# Mutations in a minibinder against a Chitinophaga DUF4907 domain-containing protein

Target sequence: MRKLCLSAAVVLILLACRRQSILRLTTEQTQHGWAYRITKKGEPLIYQENIPAIPGFHPFRSREDAQRTGQLVLSKLENRKWPSLSIREVDSLQLTR

Starting 63-residue minibinder: QPLSEEDREMLEEIKGDPNIAFNVGPINGRNFFKWIAEEFPNLAKSEEFQELKKEFLKIFESQ

Backbone model:
């Protein structure tokens, strides 16, 4: 059983290294609300403090809003799609404005 | 020869997004175009994309 536990730990370490060597999404609090950050292998790729596609100053009002928006952008990157969001896509997220 | 359908779709998405910095947020232009070159190597080499990249780098540097 000790060998099985070591094998599980090795798998978890490899999965963690694999995630860090690909795309990673995090959220963080900002001065005016929340932001999401996407990195690849620890290098910055995307950082967004505001609801995209909407003119003006519209910071994310909650961590969940930033997370949901960032998840859609991340999904586009993972599917090798252009990571921009249209106003229609933003409306579908039903974010707090 | 012509770009693959997938490369053409990516090119058209880029061309249709005149406000990428606003719509995606501030991005590191070098790292983003490195991502494009890794995922779409034939697109990244094309003349059409190289011209588009020059335009986008002007935008990123002006911010």
């Amino acid at each position: 059983m000790r060998k099985l536990c070591l094998s599980a730990a090795v798998v978890l370490i490899l999965l963690a290294c694999r995630r860090q060597s690909i795309l990673r999404l995090t959220t963080e609090q900002t001065q005016h609300g929340w932001a999401y950050r996407i990195t690849k292998k620890g290098e910055p790729l995307i950082y967004q403090e505001n609801i995209p596609a909407i003119p003006g100053f519209h910071p994310f009002r909650s961590r969940e809003d930033a997370q949901r928006t960032g998840q859609l952008v991340l999904s586009k990157l993972e599917n090798r799609k252009w990571p921009s969001l249209s106003i229609r896509e933003v409306d579908s997220l039903q974010l707090t404005r | 020869q012509p770009l693959s359908e997938e490369d053409r779709e990516m090119l058209e998405e880029i061309k249709g997004d005149p406000n990428i910095a606003f719509n995606v947020g501030p991005i590191n232009g070098r790292n983003f175009f490195k991502w494009i070159a890794e995922e779409f190597p034939n697109l990244a080499k094309s003349e059409e994309f190289q011209e588009l990249k020059k335009e986008f780098l002007k935008i990123f540097e002006s911010q």

The site on this DUF4907 protein includes strand residues K40 and P44 to Q48, a loop from P52 to P55, and another from R80 to S86. In the starting complex, binder residues M10, E13, I14, D17, I20, F32 and F56 gather around target W82. Binder E6 and E39 form salt bridges with target R80, and binder E38 pairs with target K40. All structures and binding changes described here are computational predictions, not measurements.

Each step mutates the reference, the best binder so far, and is compared with it.

## Step 1: I14->V, G25->D, E39->K

Together, I14->V, G25->D and E39->K are predicted to impair binding. In the reference, binder I14 contacts target W82, G25 grazes target Y47 and Q48, and E39 pairs with target R80. The variant cannot be placed reliably, so its contacts are unknown, although repulsion between the new lysine and R80 is plausible. The starting design remains the reference.

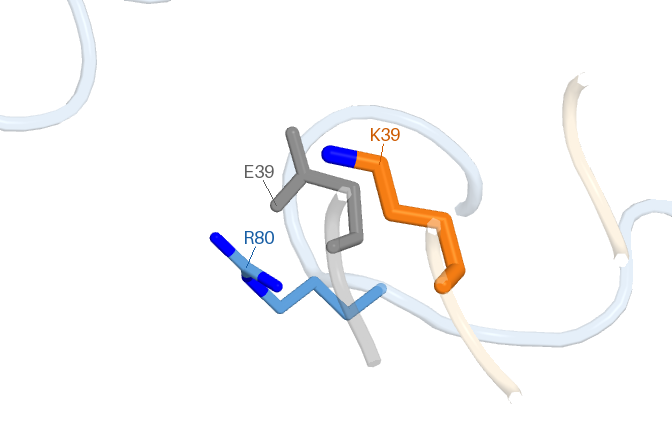
E39->K is shown with target R80, with the old side chain in gray, the new one in orange and the target in blue. Here and below, any dashes link polar atoms that lie close in one sampled model; the text follows the consensus of the predictions, so the two can differ.

## Step 2: F22->Q

The modelled interface improves with F22->Q. Both side chains lie against target A53, I54 and P55, but glutamine exchanges a backbone hydrogen bond to target Q48 for hydrogen bonds with the A53 backbone. Binder N23 and N28 also gain main-chain bonds to target L85 and L45, respectively, suggesting that the loop settles more favorably. The mutation is carried forward.

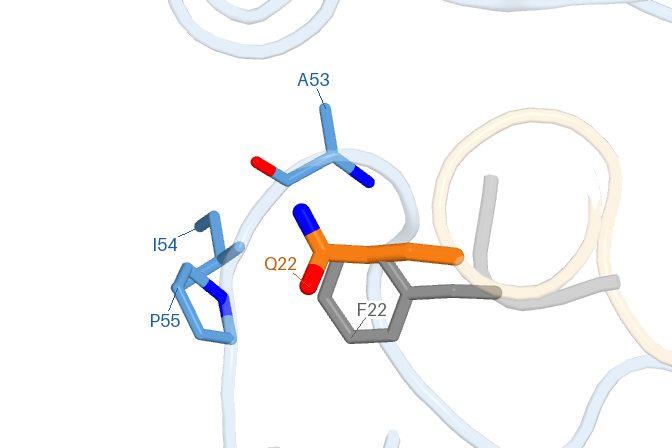
F22->Q is shown with target A53, I54 and P55.

## Step 3: Q22->G, N28->Q

Combining Q22->G with N28->Q is computed to be unfavorable. Glycine gives up the contacts with target A53 to P55 and bonds to target Q48 instead. Binder Q28 spreads across target L45 to Y47, bonding to the backbone of Y47 in place of L45. Lost loop packing may outweigh the added strand contact, but neither mutation is isolated. Both are dropped.

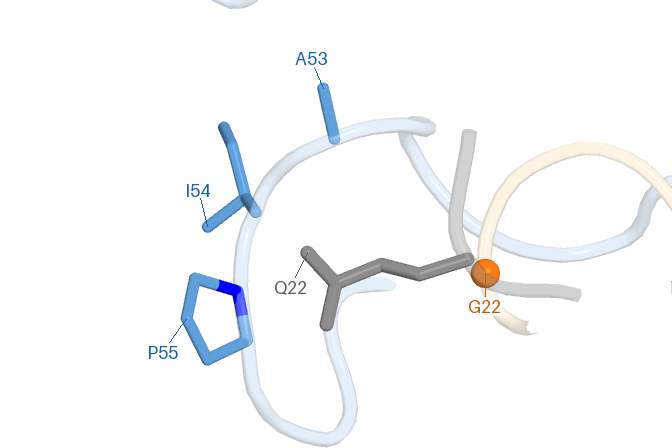
Q22->G is shown beside target A53, I54 and P55.

## Step 4: E13->K, N23->L, E39->F

The variant with E13->K, N23->L and E39->F is expected to be a much weaker binder. Binder K13 still meets target W82, while L23 trades a main-chain bond to target L85 for packing around target I46 and W82 to S84. Binder F39 touches target R80 but loses the salt bridge and backbone hydrogen bond, one possible source of the penalty. The reference is unchanged.

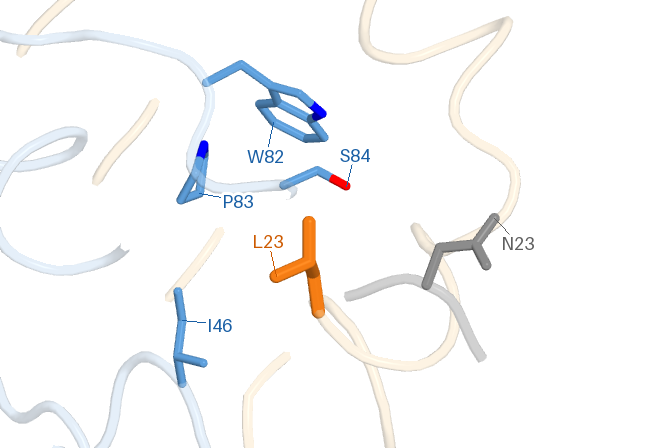
N23->L is shown with target I46, W82, P83 and S84, with the old binder overlaid on the new pose.

## Step 5: I14->L, N23->S, G25->N

With I14->L, N23->S and G25->N, the modelled interface deteriorates sharply. Binder L14 preserves contact with target W82, but S23 loses the bond to target L85 and N25 only brushes target Y47. Binder Q22 also leaves target I54 and P55, which points to a disturbed loop without identifying the mutation responsible. None is kept.

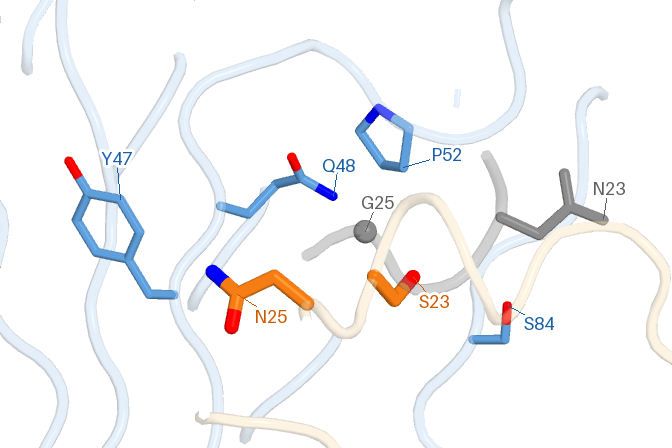
N23->S and G25->N are shown with target Y47, Q48, P52 and S84, with the old binder superimposed on the new pose.

## Step 6: M10->I

M10->I alone is predicted to be strongly deleterious. Isoleucine contacts target K81 and W82 as methionine does, yet binder Q22 loses its hold on target A53. A shorter, beta-branched side chain may seat the first helix differently, though the local contacts do not explain so large an effect. Methionine stays.

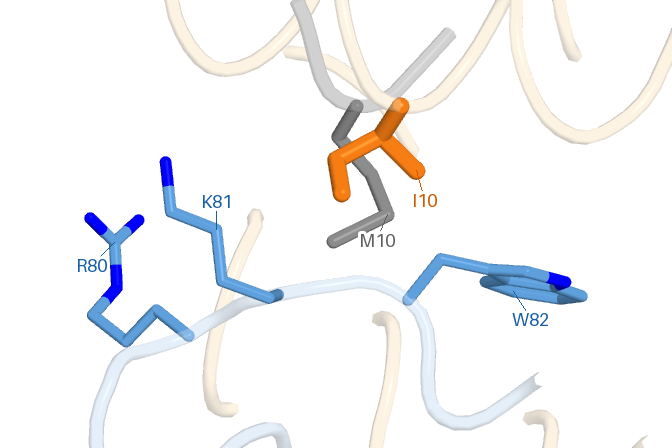
M10->I is shown with target R80, K81 and W82.

## Step 7: M10->G, F40->M

The pair M10->G and F40->M is computed to be highly unfavorable. Glycine leaves only a trace of contact with target W82, while binder M40 reaches target K81 as well as R80. The pose shifts, and target W82 loses packing from binder E13 and its hydrogen bond to binder D17. This fits a supporting role for methionine at position 10, although either mutation could contribute. Both are discarded.

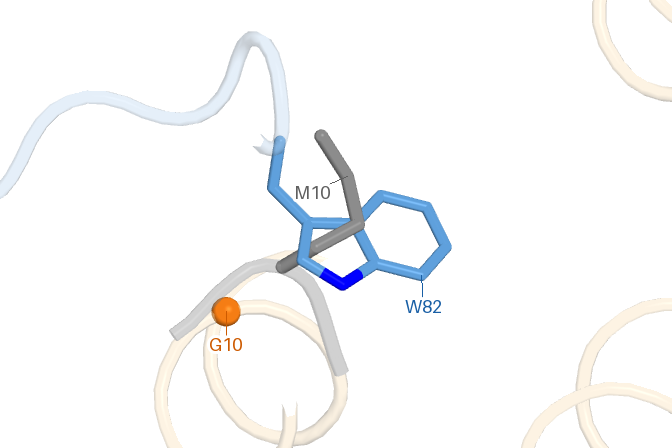
M10->G is shown near target W82, with the old binder overlaid on the new pose.

## Step 8: D17->S

D17->S is predicted to impair binding. Aspartate hydrogen-bonds to target W82 and S84, whereas serine retains only the W82 interactions. Binder Q22 also loses contact with target A53 and I54. The carboxylate appears better suited to bridging W82 and S84 than a short hydroxyl, and it is retained.

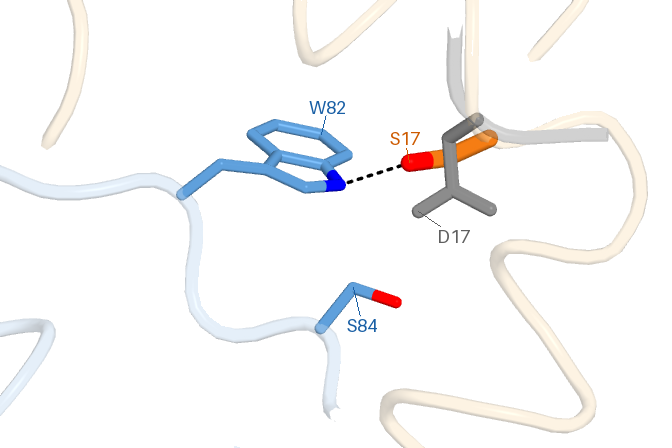
D17->S is shown with target W82 and S84.

## Step 9: D17->S, F40->I

D17->S together with F40->I is expected to give a much weaker binder. Serine again misses target S84. Binder I40 still touches target R80, but binder E6 loses its salt bridge to that arginine. The penalty exceeds that of D17->S alone, suggesting that the aromatic ring at position 40 suits R80 better than isoleucine does. The reference stands.

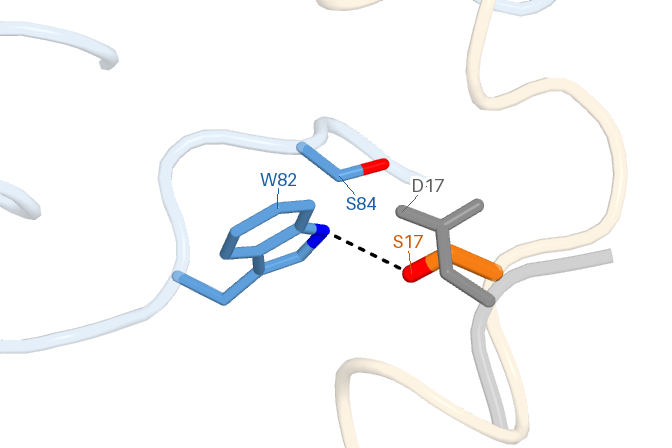
Target W82 and S84 are drawn beside D17->S.

## Step 10: F32->I

F32->I is predicted to be beneficial. Isoleucine keeps the contacts with target W82 and P83 and exchanges target L45 and L77 for I46. Binder E13 gains a hydrogen bond to the target W82 backbone, and binder N23 bonds to target A53 and S84, although binder Q22 loses its A53 bonds. The smaller side chain may let its neighbors fit more closely. This variant becomes the reference.

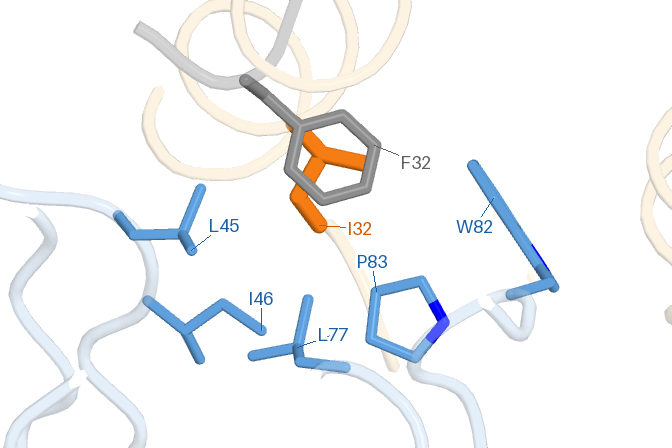
F32->I is shown among target L45, I46, L77, W82 and P83.

## Step 11: E9->W, I14->F, I32->Y

Introducing E9->W, I14->F and I32->Y is predicted to impair binding severely. Tryptophan replaces a salt bridge to target K81 with packing, while binder F14 and Y32 keep their predecessors' partners. Hydrogen bonds from binder E13 to target W82 and binder N23 to target S84 disappear. Lost charge pairing and aromatic crowding around W82 are both possible causes. No mutation is kept.

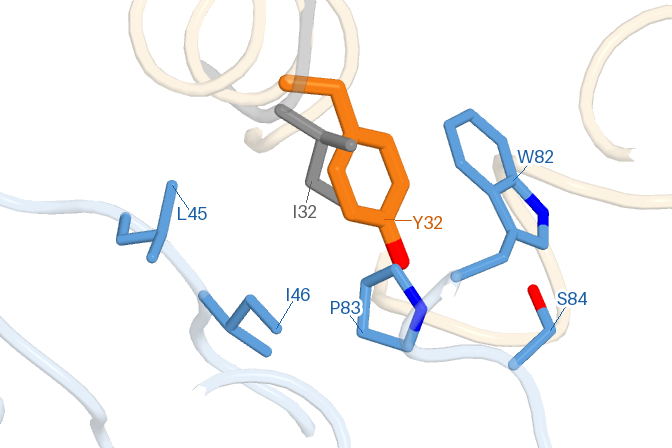
I32->Y is shown with target L45, I46, W82, P83 and S84.

## Step 12: V24->R, E38->M

The modelled interface deteriorates with V24->R and E38->M. Valine's faint contact with target W82 gives way to an arginine with no stable partner. Methionine rests against target K40 but cannot preserve the salt bridge, and binder N28 loses its contacts with target I46 and Y47. The two effects cannot be separated, and both mutations are dropped.

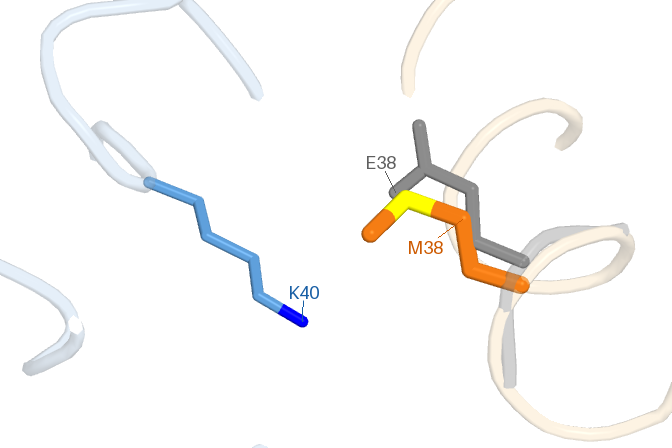
E38->M is shown next to target K40.

## Step 13: E6->S

E6->S is predicted to be neutral. Serine gives up the salt bridge and nearly all contact with target R80. That pairing seems dispensable, perhaps because binder E39 also engages the arginine. The reference keeps glutamate.

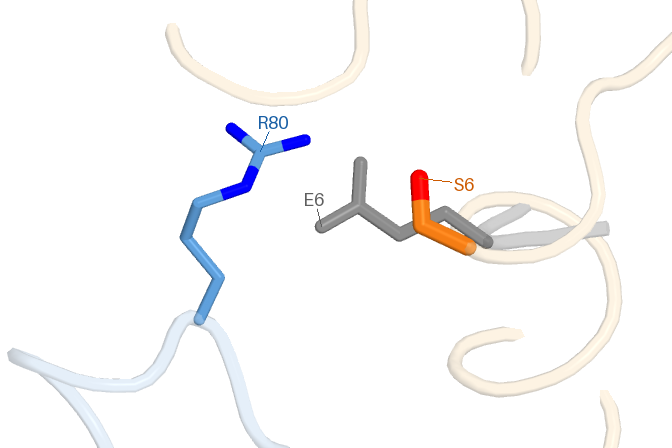
E6->S is shown next to target R80.

## Step 14: N28->V, N31->V

The mutations N28->V and N31->V are computed to be strongly unfavorable together. The valines maintain packing along target L45 and I46, but position 28 no longer bonds to the target Y47 backbone. Binder N23 also loses its bond to target L85. The strand's exposed backbone may need a polar partner, though neither mutation is tested alone. Both asparagines remain.

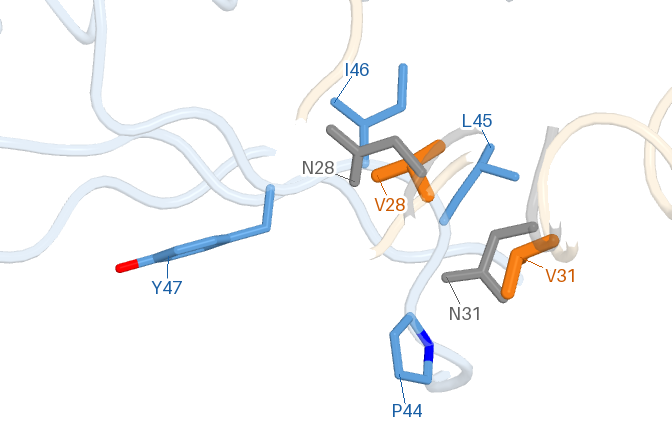
N28->V and N31->V are shown along target P44, L45, I46 and Y47.

## Step 15: V24->F, F56->L

V24->F with F56->L is predicted to improve binding. Valine scarcely reaches target W82, whereas phenylalanine covers target W82, P83 and S84. Binder position 56 has no persistent target contact before or after, making the new ring the likelier, though unproven, source of the gain. Binder E9 loses its salt bridge to target K81. Both mutations enter the reference.

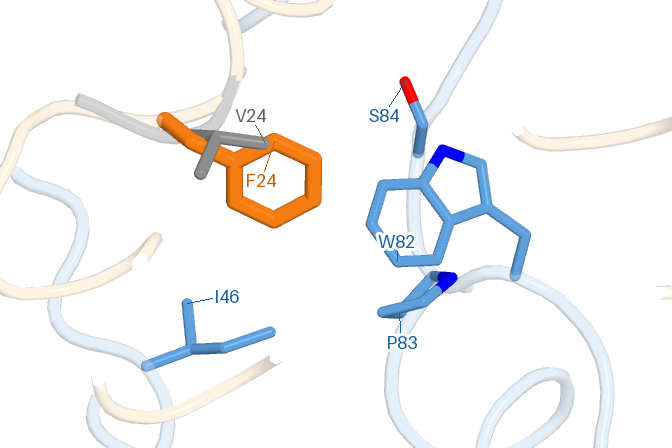
V24->F is shown with target I46, W82, P83 and S84.

## Step 16: N23->I

N23->I leaves predicted binding essentially unchanged. Isoleucine forfeits hydrogen bonds to target Q48, S84 and L85 while resting on target P52 and S84. This packing, with a new bond from binder Q22 to the target I54 backbone, may offset the loss. Asparagine is retained.

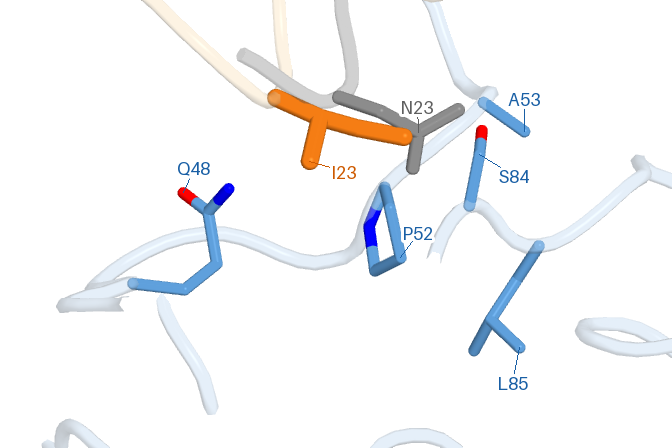
N23->I is shown with target Q48, P52, A53, S84 and L85.

## Step 17: N28->Y, E38->D, E39->S

The combination N28->Y, E38->D and E39->S is predicted to be deleterious. Tyrosine extends along target P44 to Y47 and bonds to target R37, but loses the Y47 backbone bond. Binder D38 still pairs with target K40, whereas S39 cannot maintain the salt bridges to target K40 and R80. These polar losses may outweigh the broader packing. The variant is set aside.

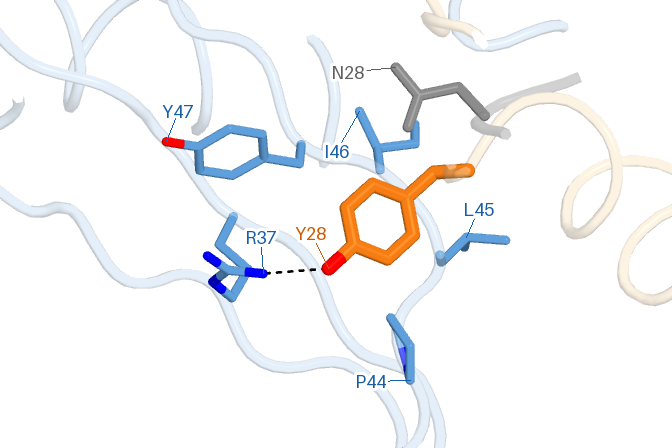
N28->Y is shown with target R37, P44, L45, I46 and Y47.

## Step 18: N23->Q, F33->L, E38->D

The design carrying N23->Q, F33->L and E38->D is expected to be a stronger binder. Glutamine preserves asparagine's hydrogen bonds and adds packing against target S84 and L85. Binder D38 keeps the salt bridge to target K40, and neither residue at binder position 33 consistently touches the target. Binder E9 regains its pairing with target K81. All three mutations are carried forward, with their shares unresolved by this step.

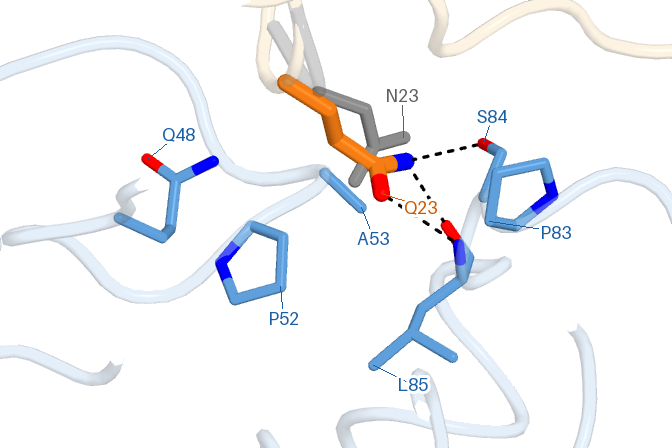
N23->Q is shown with target Q48, P52, A53, P83, S84 and L85.

## Step 19: Q23->N

The reversal Q23->N is predicted to be neutral. Asparagine bonds to the same target residues, Q48, S84 and L85, while losing contact with target P52. The previous gain therefore probably comes from F33->L, E38->D or both, although their direct contacts do not explain it. The reference keeps glutamine.

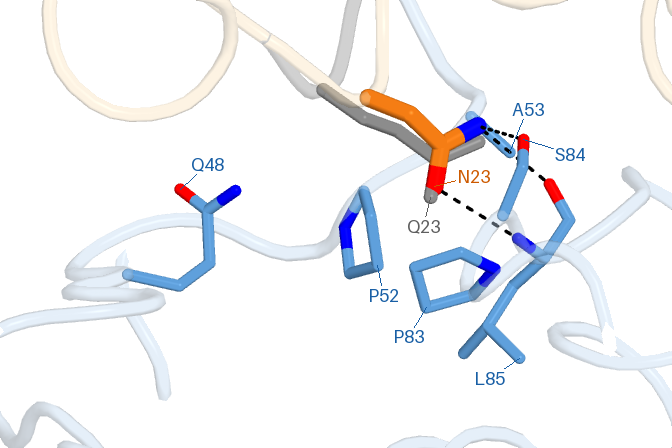
Q23->N is shown with target Q48, P52, A53, P83, S84 and L85.

## The final design: F22->Q, N23->Q, V24->F, F32->I, F33->L, E38->D, F56->L

The best design overall comes from step 18. Its interface is modelled with confidence, and it is expected to be a much stronger binder than the start.

Final sequence: QPLSEEDREMLEEIKGDPNIAQQFGPINGRNILKWIADEFPNLAKSEEFQELKKELLKIFESQ

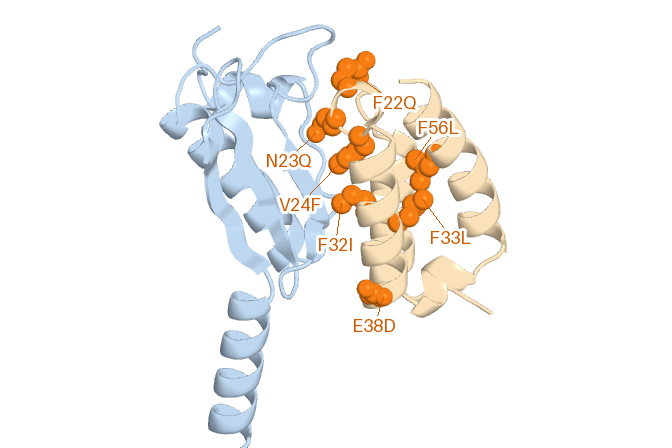
The final complex is shown with the target in pale blue, the binder in pale orange and the side chains that differ from the start as orange spheres.

## What this target wants from a binder

The predictions favor a closely fitted hydrophobic enclosure for target W82, built from binder M10, I14, I20, F24, I32 and I36. Shape matters: methionine is strongly preferred to isoleucine at position 10, isoleucine is preferred to phenylalanine at 32, and an aromatic ring at 24 accompanies a gain.

Around this core, the favored binder residues are polar or charged. Aspartate at 17 links target W82 and S84, glutamine at 22 lies against target A53 and P55, and asparagine at 28 bonds to the target Y47 backbone. Acidic residues at 38 and 39 complement target K40 and R80, with binder F40 also flanking the arginine. Binder position 23 is more tolerant, accepting asparagine, glutamine or isoleucine, and position 6 can lose its charge.

The predictions argue against shortening binder M10 or D17, or placing isoleucine at 40. With less certainty, because these mutations occur only in combinations, they also disfavor glycine at 22, valines at 28 and 31, added aromatic bulk at 9 and 14, and removal of the negative charge at 38 or 39.